# Tuning a nanobody against a metal-dependent transcriptional regulator

The target is a metal-dependent transcriptional regulator from the Terrabacteria group, possibly just one domain of it.

Target sequence: MSKKIYESGEMYLETILRLKETQETVRFVDIVKETKKAKSTVSQALTELKTKSFLKEGPNGELLLTKKGRKVAEDIYEKHCILTEFFIKLGVDPRIAEEDSCKFEHDISEETFQAIKKALEKGEPL

Starting nanobody, numbered sequentially: EVQLVESGGGLVQAGGSLRLSCVASGIPLKKFIVAWYRQPPGNERDWVATIGHYGDNYADSVKGRFTVSRDNAKNTLYLQMNSLEPEDTATYYCWDIFRSIWGQGTLVTVSS

The two are predicted to dock like this:
């Protein structure tokens, strides 16, 4: 994930999902380290996600995605990957492509995203 | 804990070939979207090629000469470099796009 990320709740859910790929447990401190946001900002965001049932806390402070939270995290992660590969296919330097994907993945309409995904899956030159 | 280690660089004559390797550890390779970059002496890092989930892509300067591939069993990515030219002289790096992890680099020198 680029260091230039949105402060939306979606970003935090995606971060938890991604960290679980390399860590057995994910805790508050891991989110602070990964996002480089102030502790108060992270605390407030995670509390809101718990209140809205996207996130729950397990033993020893482990952060656990609910089914609802996992769905959101997986959807955003897919958009990040698809948009990044799409921009690279257009000839954009991968570093810039990844940064720009972070800017679009939370706001792109589903219709536009599905069109991009379809074009990418067909493998045709753009 | 996620690490990328490049190898396979060396001295080669123009027109020759080399195969670079990038060994990943700490995460299965199939979860990586990896880019190859190169840094010519005294210059910035330039994109070379990318292998991802929906195919591979190449910088114009290497199209038709370089090929990326992966071997999931060995957790290794490859850059096959053919028809090498002196301008290909650089330190080559692999880079994990989503975790922003660079390897240490491997030097390729192409002599006239």
């Amino acid at each position: 994930m680029s260091k230039k990320i949105y402060e939306s709740g979606e970003m935090y859910l995606e971060t938890i999902l991604r960290l679980k790929e390399t860590q057995e447990t994910v805790r508050f401190v891991d989110i602070v380290k990964e996002t480089k946001k102030a502790k108060s900002t992270v605390s407030q965001a995670l509390t809101e996600l718990k209140t809205k049932s996207f996130l729950k806390e397990g033993p020893n402070g482990e952060l656990l995605l609910t089914k609802k939270g996992r769905k959101v995290a997986e959807d955003i992660y897919e958009k990040h990957c698809i948009l990044t590969e799409f921009f690279i296919k257009l000839g954009v330097d991968p570093r810039i492509a990844e940064e720009d994907s972070c800017k679009f993945e939370h706001d792109i309409s589903e219709e536009t995203f599905q069109a991009i995904k379809k074009a990418l899956e067909k493998g045709e030159p753009l | 804990e996620v690490q990328l280690v490049e190898s396979g660089g060396g001295l080669v004559q123009a027109g020759g070939s080399l195969r670079l390797s990038c060994v990943a550890s700490g995460i299965p390779l199939k979860k990586f979207i990896v880019a190859w970059y190169r840094q010519p002496p005294g210059n910035e890092r330039d994109w070379v090629a990318t292998i991802g989930h929906y195919g591979d892509n190449y910088a114009d300067s290497v199209k038709g000469r370089f090929t990326v591939s992966r071997d999931n069993a060995k957790n290794t990515l490859y850059l096959q470099m053919n028809s090498l030219e002196p301008e290909d002289t650089a330190t080559y790096y692999c880079w994990d796009i989503f975790r922003s992890i660079w390897g240490q680099g491997t030097l390729v020198t192409v002599s006239s």

All structures and binding changes here are computer predictions, not laboratory observations.

## CDR2 and CDR3 against the target's helices

Problem: Binder T50 rests on target I88, G52 grazes target E85, and R99 bonds to target E21 and the R18 backbone. Is T50R/G52S/R99Y positive, negative or null for affinity?

Solution: Strongly negative, the model predicts. No reliable pose emerges, so contacts cannot single out a culprit.

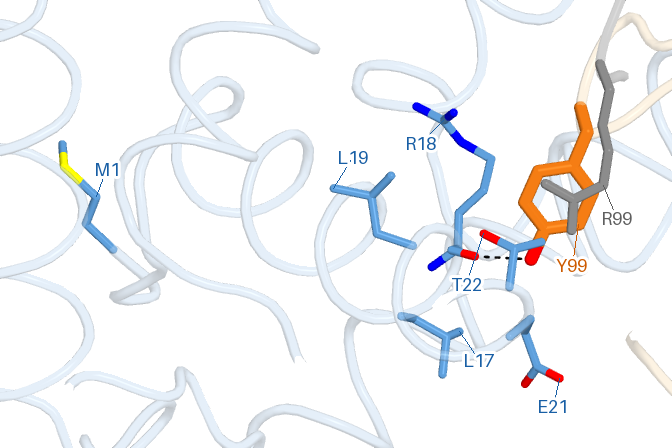
R99Y near target R18, E21 and T22, with the old side chain gray, the new one orange and target residues blue. Each close-up shows one of several predicted models, with close polar atoms joined by dashes; some don't hold up in repeat predictions, and the text doesn't count them.

Problem: Binder K31 brushes target Y77, Y54 lies against target I82, E85, L120 and E121, and F98 against target H80 and C81. Does K31L/Y54E/F98Q bind more tightly or more loosely?

Solution: Far more loosely, by prediction. E54 loses target I82 and brings negative charge near target E121, while Q98 trades its packing for a backbone hydrogen bond to target R18. Losing either ring could contribute.

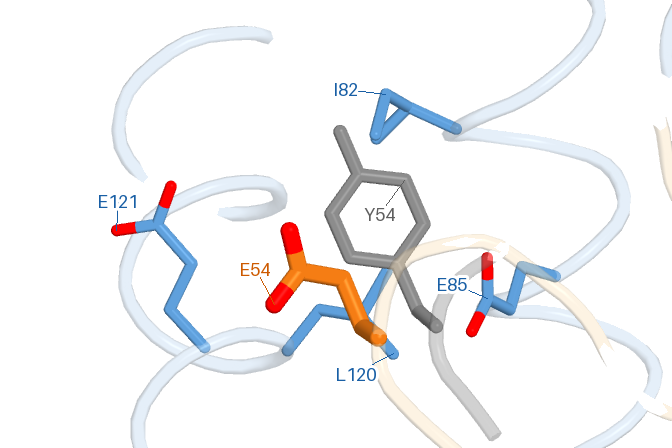
Y54E beside target I82, E85, L120 and E121.

Problem: Binder I33 touches target E85, Y54 covers the target's I82/L120 patch, and I97 meets target T84, P94 and E98. Would I33L/Y54F/I97E hurt binding?

Solution: No, it is predicted to be essentially neutral. L33 also reaches target I88, and F54 keeps the tyrosine's contacts. E97 bonds to target R18 and H80 but sits near the like-charged target E98, so gains and costs may cancel.

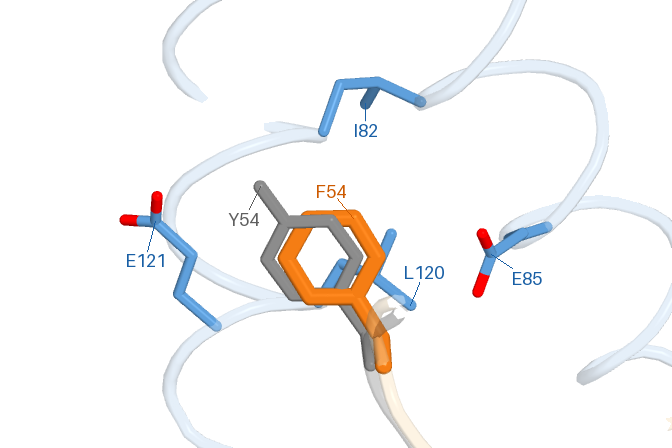
Y54F beside target I82, E85, L120 and E121.

## Around CDR3

Problem: Binder R99 forms a salt bridge with target E21. Does R99H leave affinity intact?

Solution: Yes, predicted affinity holds. H99 hydrogen-bonds to target E21 and touches target T22, suggesting that the salt bridge is replaceable.

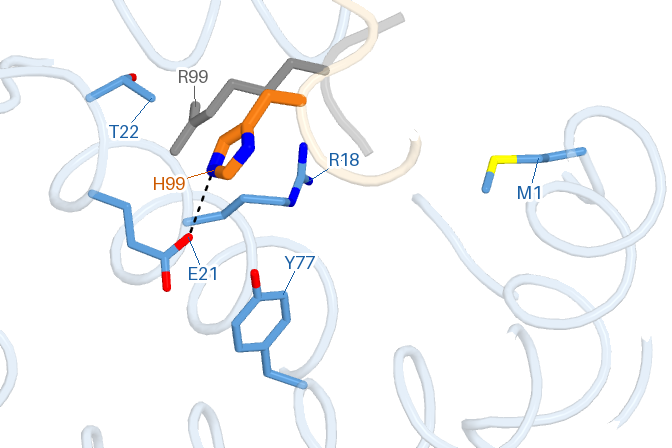
R99H near target R18, E21, T22 and Y77.

Problem: Binder K31 skims target Y77, H53's backbone bonds to target E85, and R99 pairs with target E21. How does K31R/H53Q/R99H rate?

Solution: Null, most likely, in the model. R31 stays peripheral, H99 touches only target T22, and Q53 keeps the backbone bond, which needs no particular side chain.

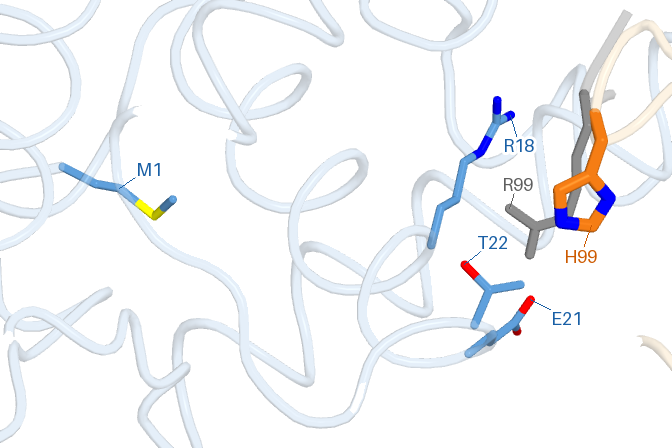
R99H near target R18, E21 and T22.

Problem: Binder I97 nestles against target T84, P94 and E98. Is I97Y tighter or looser than the best design so far?

Solution: Looser, the model says. Y97 contacts target H80 and T84 but leaves P94 and E98. Binder Y37 and F98 also lose packing, so the bulky ring probably unsettles its neighbors.

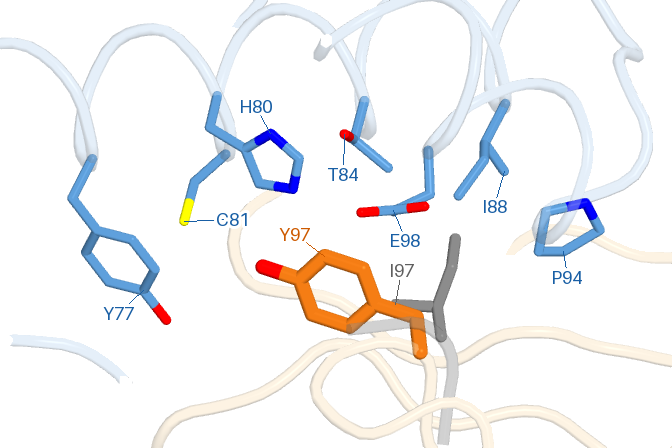
I97Y among target H80, T84, P94 and E98.

Problem: Binder G26 grazes target T22, Y54 covers target I82 and L120, and F98 meets target H80 and C81. Does binding suffer with G26D/Y54F/F98I?

Solution: No, the prediction is about level. D26 makes no lasting contact, and F54 again does without the hydroxyl. I98 keeps the old partners and adds target Y77, so an aliphatic side chain seems adequate there.

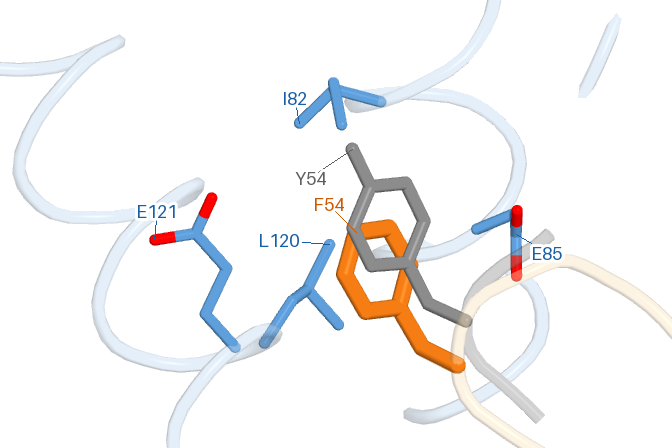
Y54F with target I82, E85, L120 and E121.

Problem: Binder G26 and G52 lightly touch target T22 and E85, respectively, and R99 pairs with target E21. Does affinity survive G26E/G52K/R99E?

Solution: No, predicted affinity drops sharply. The nanobody docks differently, with K52 pairing with target E21, E99 with target R70, and E26 left free. The altered charges, or crowding at position 52, may disfavor the original pose.

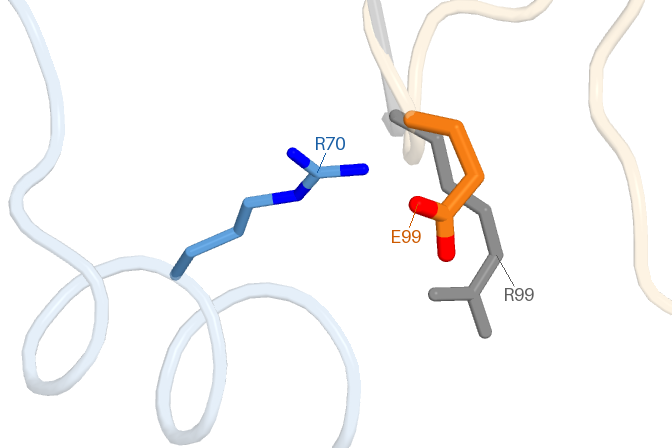
R99E and target R70, with the old binder overlaid on the new pose.

Problem: Binder F98 leans on target H80 and C81. Is F98Y positive, negative or null?

Solution: Null, as modelled. Y98 moves to target R18, E21 and Y77 and hydrogen-bonds to the R18 backbone, while binder R99 loses its salt bridge. This looks like an even trade.

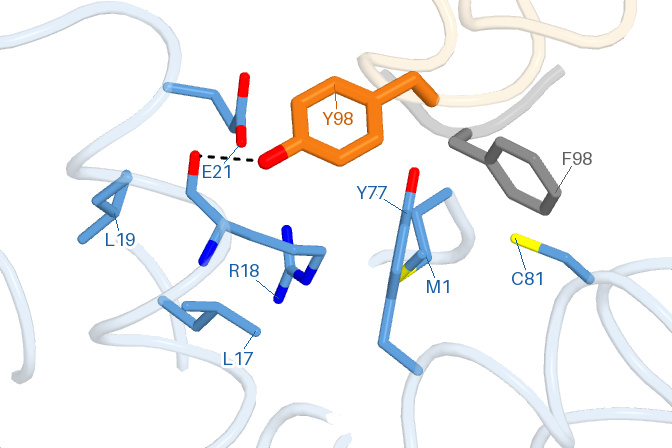
F98Y near target R18, E21, Y77 and C81.

## Position 53 and CDR1

Problem: Binder H53 holds target E85 through its backbone. Does H53N tighten or loosen binding?

Solution: Neither; it is expected to bind about as well. N53 keeps the bond, which probably explains the indifference.

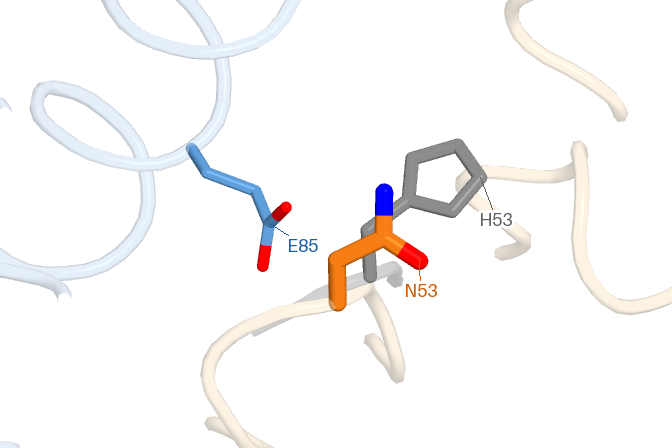
H53N beside target E85.

Problem: Binder L29 has no lasting contact, I33 touches target E85, and H53's backbone bonds to that same glutamate. Is L29S/I33L/H53D harmful?

Solution: No, it is predicted to help, and it becomes the best design so far. S29 brushes target E21, and L33 spreads across target T84, E85 and I88. That broader packing may outweigh D53's like charge near target E85, although no change is isolated and I33L also appeared in a neutral mutant.

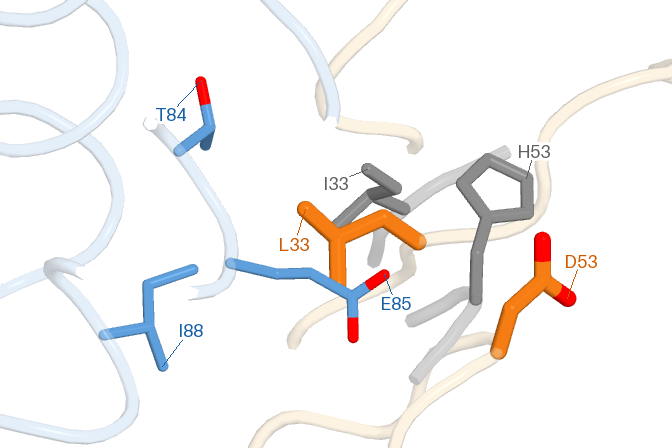
I33L and H53D near target T84, E85 and I88.

Problem: Binder P28 makes no sustained contact. Does adding P28N leave affinity as it is?

Solution: No, predicted affinity rises, and this change is carried forward too. N28 forms a backbone-to-backbone hydrogen bond with target E21, which also gains a hydrogen bond from binder S29 and regains the R99 salt bridge lost in the previous mutant. Proline lacks a backbone NH and restricts loop shape, so replacing it plausibly lets CDR1 settle against the helix.

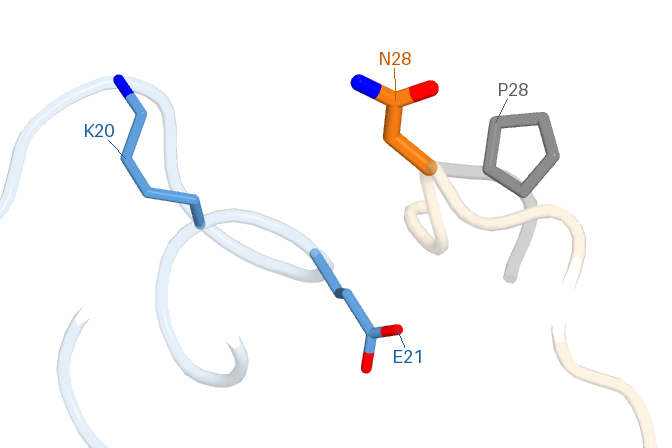
P28N near target K20 and E21, with the old binder overlaid on the new pose.

Problem: In the best design so far, binder D53's backbone bonds to target E85. How does D53L rate for affinity?

Solution: Null, most likely, by this prediction. L53 preserves the bond, so the aspartate itself seems to add little.

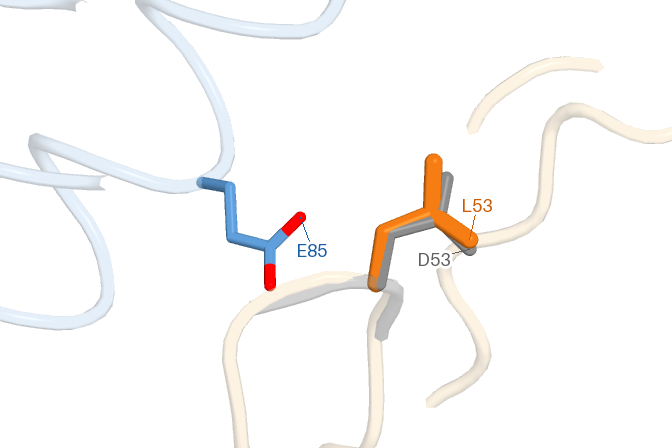
D53L beside target E85.

## Across the three loops

Problem: Binder T50 touches target I88, G55 skims target E85, and I97 rests on target P94 and E98. Is T50S/G55V/I97K tighter or looser?

Solution: Much looser, in the model. S50 loses its contact, V55 presses on target E85, K89 and L120, and K97 forms a salt bridge with target E98. The pose shifts and binder N28 and S29 release target E21, which may cost more than the new contacts repay.

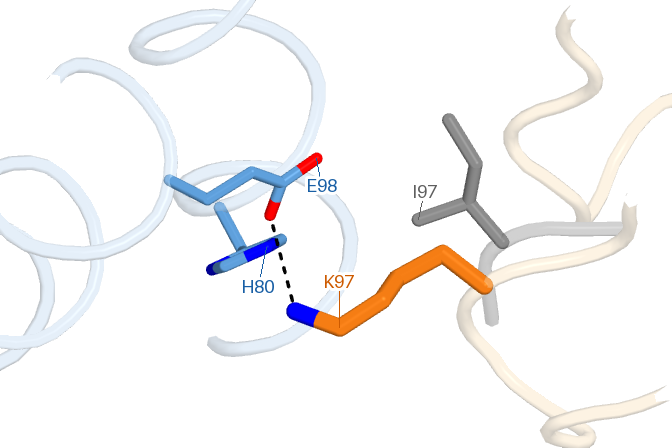
I97K near target H80 and E98, with the old binder overlaid on the new pose.

Problem: Binder D53 sits by target E85, bonded through its backbone. Does D53R hurt binding?

Solution: Yes, predicted binding suffers. R53 keeps the backbone bond but gains no salt bridge, while binder R99 loses its packing with target E21 and its hydrogen bond to target Y77. The local contacts do not explain why.

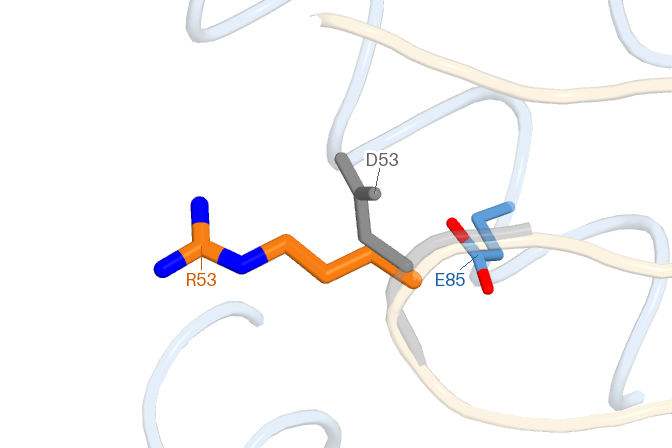
D53R beside target E85.

Problem: Binder I27 grazes target E21 and T22, I101 grazes target T22, and R99 engages both plus target Y77. Does I27Y/R99T/I101V preserve affinity?

Solution: No, computed affinity drops. Y27 and V101 remain marginal, and T99 keeps only target T22. The shorter reach at 99 may contribute, but H99 was tolerated earlier with just that contact, so the cause is uncertain.

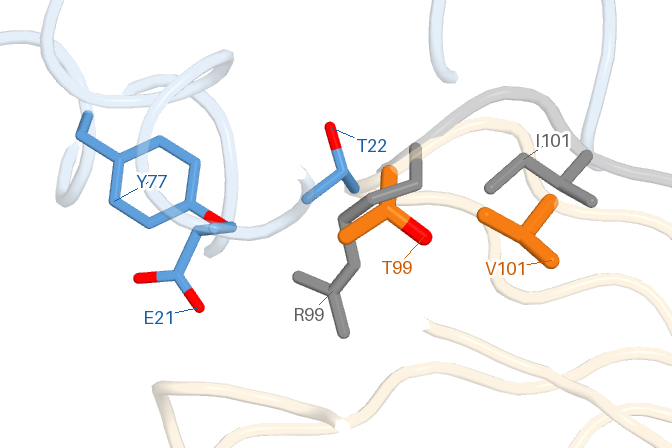
R99T and I101V near target E21, T22 and Y77.

## The whole interface

The best design overall is P28N/L29S/I33L/H53D, predicted to bind far better than the start, with a confidently modelled interface.

Final sequence: EVQLVESGGGLVQAGGSLRLSCVASGINSKKFLVAWYRQPPGNERDWVATIGDYGDNYADSVKGRFTVSRDNAKNTLYLQMNSLEPEDTATYYCWDIFRSIWGQGTLVTVSS

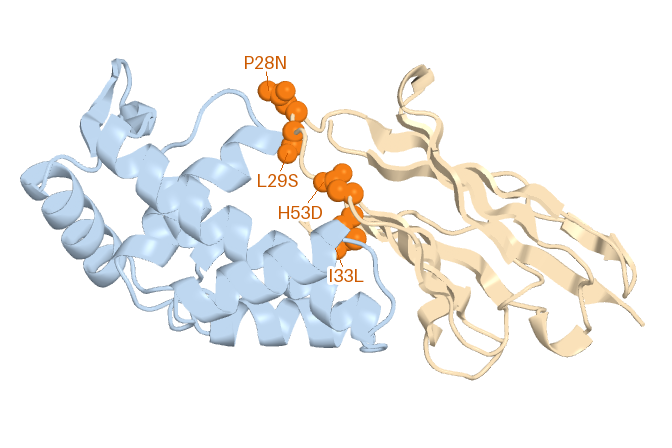
The final complex, with the target pale blue, the binder pale orange and side chains that differ from the start as orange spheres.

The predictions favor a CDR1 that can hydrogen-bond to target E21, with asparagine in place of proline at binder 28 and a small, polar serine at 29. Binder R99 reinforces this spot, though histidine served as well in the starting design.

Along the target's helices, they favor mostly hydrophobic packing: L33 over target T84 and I88, an aromatic ring at 54 against target I82 and L120, and a sizeable side chain at 98 near target Y77, H80 or C81. Binder 97 accepts isoleucine, and glutamate in one combination. Binder Y37, W47 and W95 surround target P94 and R95 but were never varied.

Binder 53 works through its backbone and accepts several side chains. The predictions argue against arginine there and tyrosine at 97. They also counsel caution with replacing G52 or G55, or making 54 acidic, although those changes appeared only in combinations.